Design review of an antibody Fv against PTS mannose transporter subunit IID

The target is PTS mannose transporter subunit IID from Propionibacteriaceae, possibly a single domain of it: MTHLVIATHAHLADALRDAAGMLLGDVQGVSAVNFVPGQTVAELIAQYTQIVEDTPDTEVLFLVDLFGGSPYNAAVQFIAGRTGFDVVSGVNLPMLLETLIKRMRGVGLVDLVDVAEQGGSSGIRTYHEALARISSAEADADDDESF

The starting Fv, with heavy (H:) and light (L:) chains each numbered sequentially and target residues left unprefixed: VH: EVQLVQSGAEVKKPGASVKVSCKASGYTPTNYLMYWVRQAPGQGLEWIGEIIIVTRRINFNEKFKSRATLTVDTSTSTAYLELSSLRSEDTAVYYCARVSVDDYWGQGTLVTVSS VL: DIQMTQSPSSLSASVGDRVTITCKASQNYGNSLAWFQQKPGKAPKGLIYSASKLQSGVPSRFSGSGSGTDFTLTISSLQPEDFATYYCQQAVSSQTTFGQGTKVEIK

Modelled complex:
């Protein structure tokens, strides 16, 4: 199964893994990397290196917080010229949850990148858009039942 | 141990709707992927769609997208498939399934659509 | 859209035979291929996920192989309880398709 690395500013990576554990139970194959004040890109790369050495012959997907931030840049630098790796930015709880669930189904790295993108974006819903979809669905059903 | 128990057989007329329930018993984490699959008499398996229970995200086979609704009630551990505008070709056994490293399938629900 | 073709559509075999069933995707959708067994009047049962990984409690005589577009289910020594219909399933991020099925019958 693809190994997941959550890498974020501050302790967001640990918090995301903890929340996923609350919702999905004991989750395996997930590493959390926190980028805290005083740390460097070199230290991030060292942590990524250790994680990958501990998961030999395994594809790895990085889920990072900010595009172009240090966790992102370290991941891109780490994976440059290598196969079996990818990076998705903008990690949120829906992204992590859907990626974990589809990974359990046996979805591999290439498709997990799409799962992460779609899960993360579709998990952002506004209240008014949700109400409009419900009203439209009810109106369509009523129209289908008209004579 | 997880068991998926589906509602009983249904007989419907063309144009009606049907709602099939799928209740999980035992340990039922809200975190799993629920498939809905049907099988017409003498035919193969046809995927209708899925619901990612924890996020409520739904993916459909395009064939069913306009007529099918998937819902889940986490308080009762019950998933639902509603299929509207029924036609005779919708006659099938409908299955719910939680499929991962371990799979759990419901016993199936026969829906018969006849005039 | 995903198109999956199984071969053969049916076969006759004896207990102890080695049985090979193939599943071909219309294009490379990755290796998220699963195999299911279905006996008459019963719900399907999962056998293989991720092309080659056995589901829990599945006997080791079942094996899956292949990648890309060509996948194989092998039963190394057919048992009486293995006479059934077998389906492959390709899962991608948001779509899933079953093959048309392969019926394994007593010779």

All structures and changes in binding described here were predicted by computation, and none was measured.

The first step combined H:Y32→N in CDR-H1 with H:I52→A in CDR-H2. The tyrosine had no steady target contact, while the isoleucine rested against E98. Predicted affinity fell, and the starting design was kept. H:N32 reached L24 and I101, but H:A52 only grazed E98 and I101. The pose shifted, separating H:V54 from L97 and bringing H:R57 near the like-charged K102. Poorer packing and repulsion may have contributed, though neither mutation was tested alone.

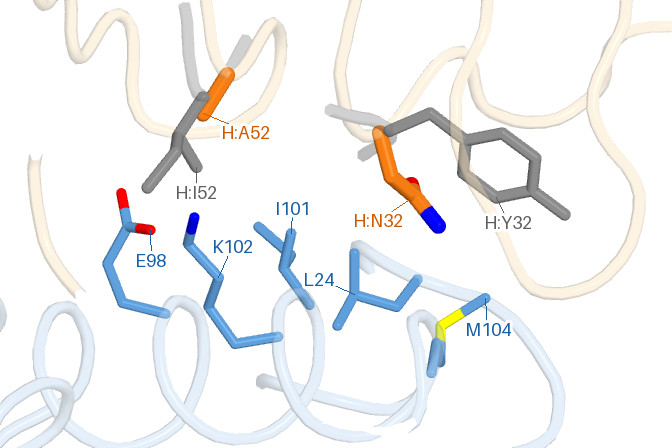
H:I52→A and H:Y32→N near target L24, E98 and I101, with old side chains gray, new ones orange and target residues blue. Only one of the repeated predictions is pictured each time, with dashes for its possible hydrogen bonds; the text follows the consensus of the predictions, so the two can differ.

Next came H:L33→F and H:N59→Y. Both original residues lightly touched K102, and the leucine also brushed I101. The pair was predicted to diminish binding sharply and was dropped. H:F33 lay against I101 and R105, while H:Y59 met K102 and hydrogen-bonded to E98. However, contacts from H:N31 to L24, H:R57 to Q118 and L:Q89 to R105 disappeared. The larger rings may have displaced more useful interactions than they supplied.

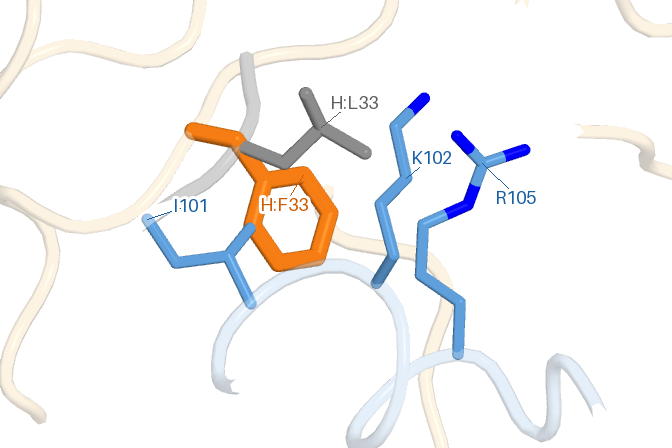
H:L33→F beside target I101, K102 and R105.

H:V101→G removed a CDR-H3 side chain that only skimmed M104. Predicted affinity stayed about level, and the valine was retained. Glycine made similarly faint contact, suggesting that this side chain contributed little.

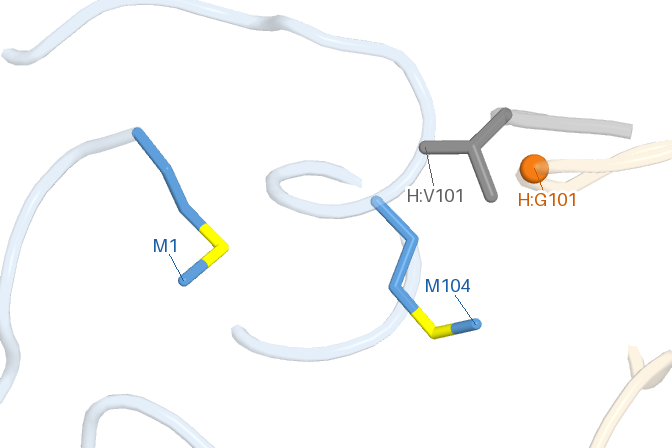
H:V101→G with target M1 and M104.

H:R57→I replaced a CDR-H2 arginine that formed a salt bridge with E98, lay along Q118 and hydrogen-bonded to S122. This was predicted to diminish binding, so the arginine stayed. Isoleucine fitted against E98, G119, S122 and G123, but offered neither a charge nor a side-chain hydrogen bond. Packing apparently could not replace those polar interactions.

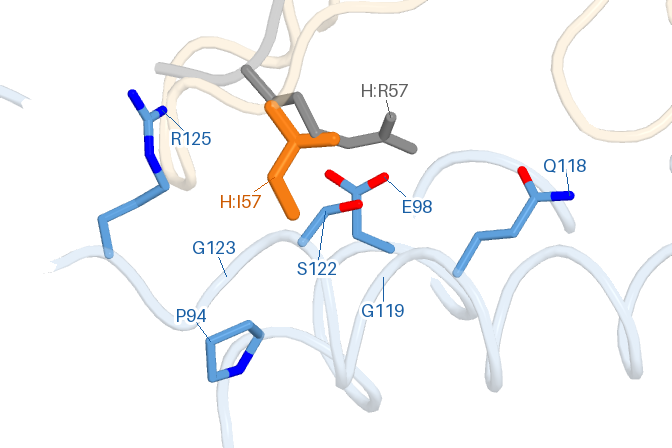
H:R57→I among target E98, Q118, G119, S122 and G123.

In CDR-L1, L:S32→K changed a serine that hydrogen-bonded to the backbone of G108. Predicted affinity fell steeply, and the mutation was discarded. The pose moved, leaving L:K32 with a backbone-to-backbone bond to G106 while L:N31 took over at G108 and touched V107. A long, charged side chain probably fitted poorly this close to the target's loop.

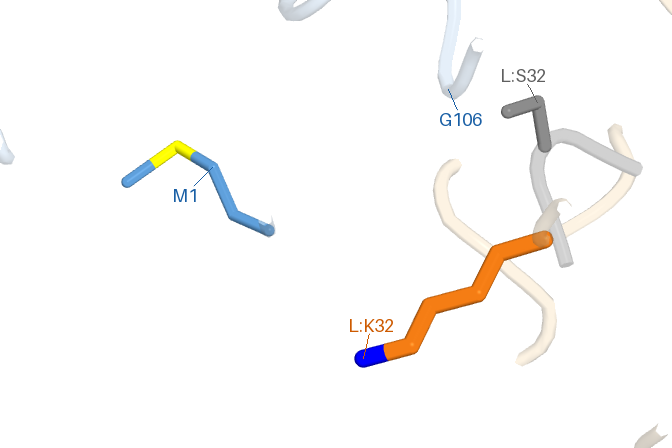
L:S32→K near target G106, with the old binder laid onto the new pose.

The following step paired H:T55→G with L:S32→L. The CDR-H2 threonine had contacted P94, L97 and E98 and hydrogen-bonded to E98, and the serine had bonded to G108. Together they were predicted to diminish binding greatly and were not kept. No reliable complex emerged, so new contacts could not be read. Losing the threonine's interactions or crowding the loop with leucine could each have been responsible.

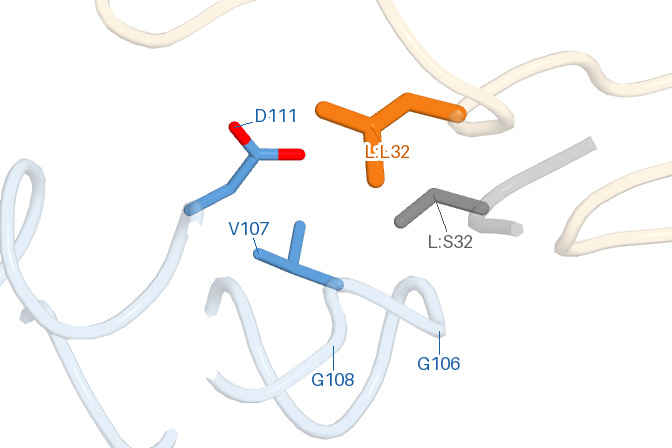
L:S32→L beside target G106, V107, G108 and D111.

L:V92→S altered a CDR-L3 valine in marginal contact with K102 and D111. Predicted affinity rose, making this the best design so far. Serine remained only loosely in touch with those residues and V107, while H:R57 gained a hydrogen bond to Q118. A small polar group may have suited the charged surroundings better, but the local contacts offered no clear explanation.

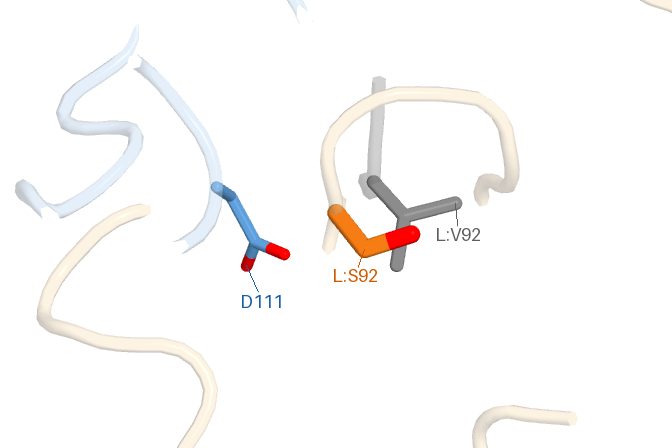
L:V92→S near target D111.

On that background, H:Y35→R and L:Q89→K were introduced together. The tyrosine by then only brushed R105, to which the CDR-L3 glutamine hydrogen-bonded. A large fall in predicted affinity ruled the pair out. The model could not place the binder with confidence. Two added positive charges beside the target's arginine plausibly repelled it, although their separate effects were unknown.

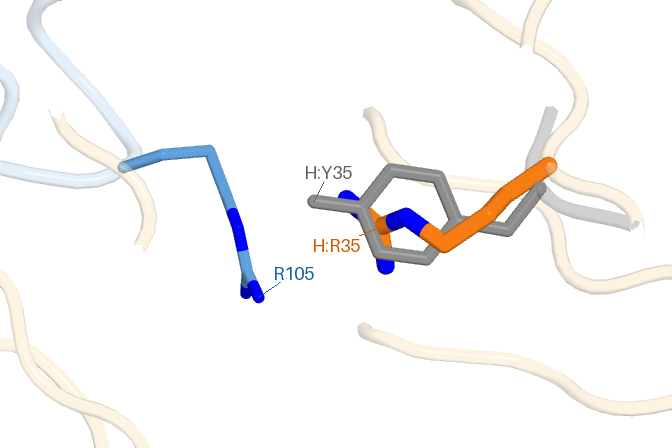
H:Y35→R near target R105, with the variant laid onto the earlier design's pose.

L:Q89→L changed the same glutamine, again hydrogen-bonded to R105, on its own. Binding was predicted to remain much the same, and the best design so far stood. Leucine made only glancing contact with R105, so the hydrogen bond seemed dispensable when the replacement was uncharged.

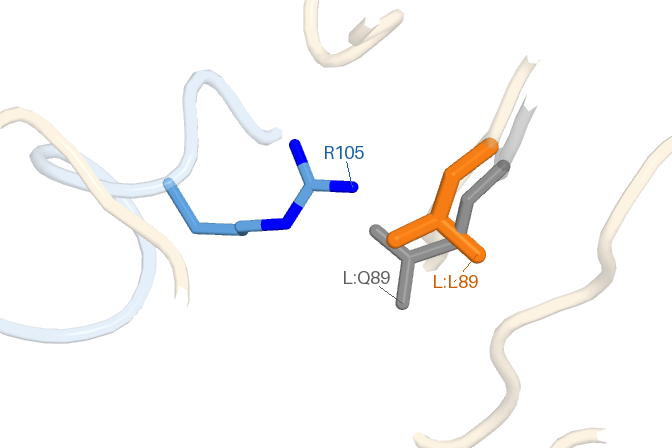
L:Q89→L beside target R105.

Another step combined H:S100→D with L:Q89→R. The CDR-H3 serine had grazed M104 and R105, and the glutamine had bonded to R105. Predicted affinity fell, and both mutations were left behind. H:D100 formed a salt bridge with R105, but L:R89 put a positive charge close to that same residue. Repulsion may have outweighed the attraction, consistent with the earlier variant carrying lysine at L:89. The aspartate's own value remained unresolved.

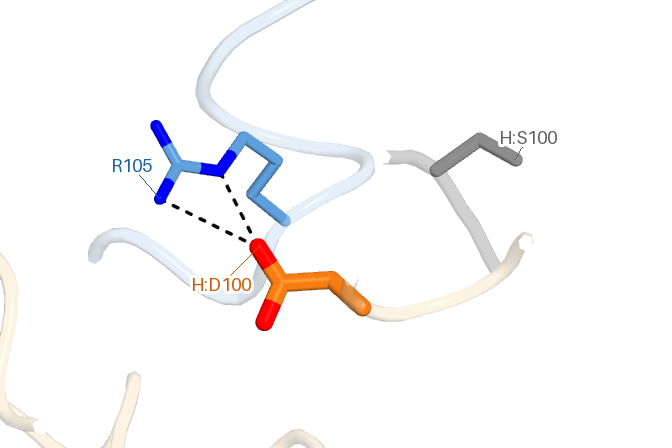
H:S100→D beside target R105, with the old binder laid onto the new pose.

H:N31→V replaced a CDR-H1 asparagine that rested on L24 and hydrogen-bonded to its backbone. There was little change in predicted affinity, and the asparagine remained. Valine found no steady contact, implying that the L24 interaction mattered little. The bond from H:R57 to Q118 also vanished, as it had with L:Q89→L, which made it a doubtful explanation for the gain from L:V92→S.

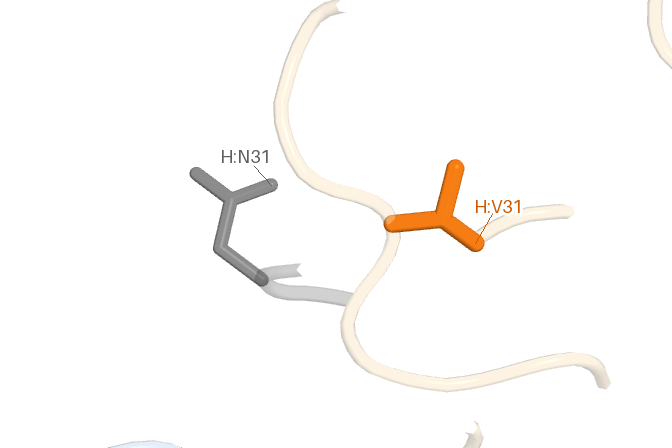
H:N31→V, with the old binder laid onto the new pose and no target residue close enough to draw.

H:R56→L in CDR-H2 was then joined with L:S93→A in CDR-L3. The arginine had been in faint contact with R125. The serine had touched D111 and D114, hydrogen-bonding to D114 and, through its backbone, to K102. The combination was predicted to boost binding and became the best design so far. L:A93 kept the K102 bond and D111 contact but lost D114, and H:L56 still only skimmed R125. Elsewhere, H:V54 reached L24 and L:N31 made a backbone bond with G106. Removing a positive charge near R125 may have helped, but this step could not apportion credit.

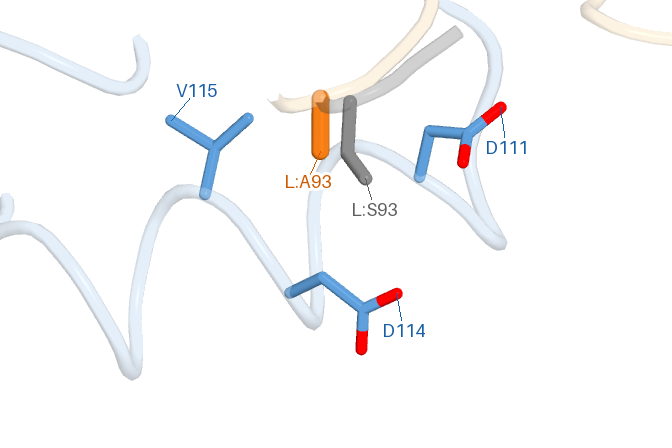
L:S93→A beside target D111, D114 and V115.

L:A93→N enlarged the new alanine, which touched D111 and bonded to K102 through its backbone. Predicted affinity fell, so alanine was retained. Asparagine preserved the backbone bond and lay against D114 and V115, while H:I52 lost contact with I101 and H:S100 with M104. The larger side chain may have eased the heavy chain away from that helix.

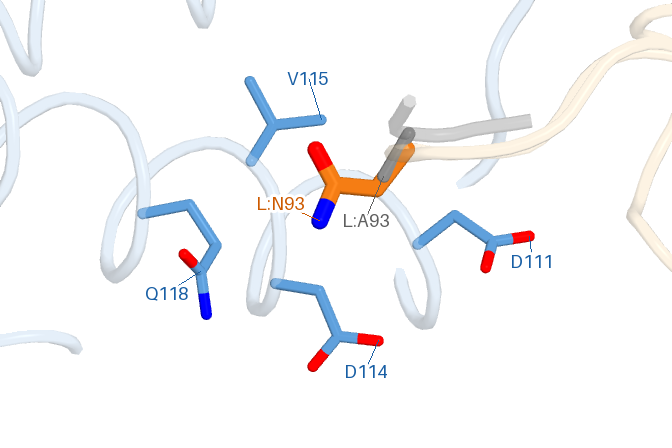
L:A93→N among target D111, D114, V115 and Q118.

L:Y29→I in CDR-L1 was tried with L:A93→S. The tyrosine had lightly touched G108 and D111, and the alanine had held its contacts with K102 and D111. This pair was predicted to diminish binding and was set aside. In a shifted pose, L:I29 had no steady partner and L:S93 kept only D111. L:N31 also lost its bond to G106, and L:S32 its contact with V107, suggesting that CDR-L1 had loosened from the target's loop.

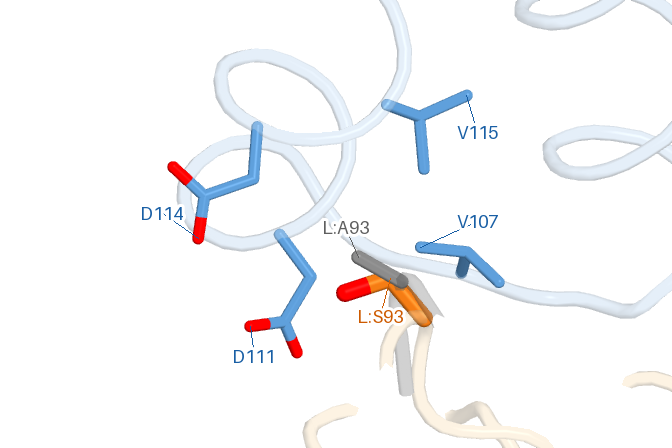
L:A93→S near target V107, D111, D114 and V115.

L:A91→V added bulk to a CDR-L3 residue with no steady target contact. Predicted affinity was essentially unchanged, and the mutation was not adopted. Valine just reached V107, while contacts from H:I52 to I101 and H:V54 to L24 lapsed. There appeared to be room for it, but little to gain.

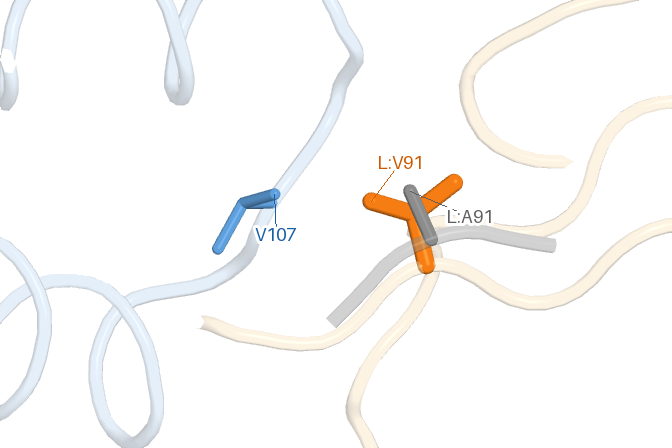
L:A91→V near target V107.

L:A93→S was also made alone, replacing the alanine that met D111 and backbone-bonded to K102. Binding was predicted to hold about steady, so alanine stayed. Serine preserved both interactions. This pointed to L:Y29→I as the likelier cause of the loss when the two were paired, perhaps because tyrosine supported the shape of CDR-L1. It also suggested that H:R56→L supplied most of the earlier gain.

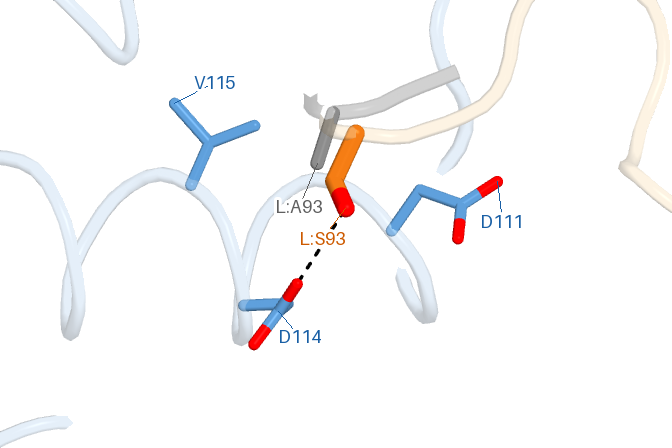
L:A93→S beside target D111, D114 and V115.

The best design overall carried H:R56→L, L:V92→S and L:S93→A, with a confidently modelled interface and higher predicted affinity than the start: VH: EVQLVQSGAEVKKPGASVKVSCKASGYTPTNYLMYWVRQAPGQGLEWIGEIIIVTLRINFNEKFKSRATLTVDTSTSTAYLELSSLRSEDTAVYYCARVSVDDYWGQGTLVTVSS VL: DIQMTQSPSSLSASVGDRVTITCKASQNYGNSLAWFQQKPGKAPKGLIYSASKLQSGVPSRFSGSGSGTDFTLTISSLQPEDFATYYCQQASASQTTFGQGTKVEIK

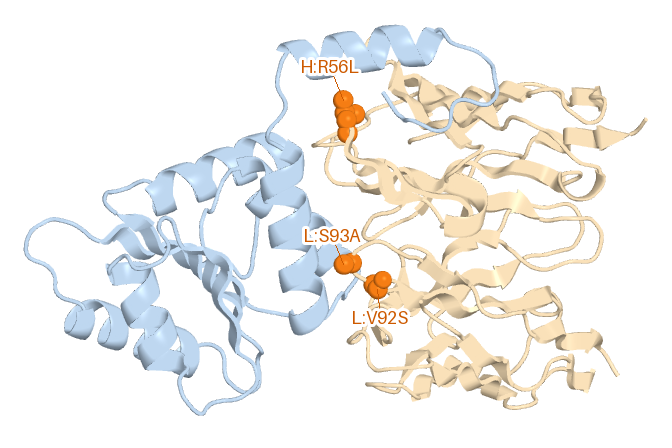
The whole final complex, with the target pale blue, the binder pale orange and side chains that differ from the start as orange spheres.

For this target, the predictions favor a binder that follows the helix from L97 to R105 and meets the adjoining loop closely. The clearest side-chain preference was for arginine at H:57, paired with the target's E98. The final model also placed H:E50 opposite K102, hydrogen-bonded H:T55 to E98, and set hydrophobic H:L33, H:I52 and H:V54 against a surface including L24, L97 and I101. These are reasonable to preserve, although none was varied alone.

On the light chain, the predictions favor small residues: serine at L:32 against the target's G106 and V107, serine at L:92, and alanine or serine at L:93, whose backbone bonded to K102. Tyrosine at L:29 and an uncharged residue at H:56 also appear preferable, while H:31, H:101 and L:91 tolerated the substitutions tried. The predictions argue against added positive charge near R105, larger side chains at L:32 or L:93, and aromatic rings at H:33 and H:59 together. New contacts did not raise predicted affinity when they came at the expense of the existing fit or charge pairing.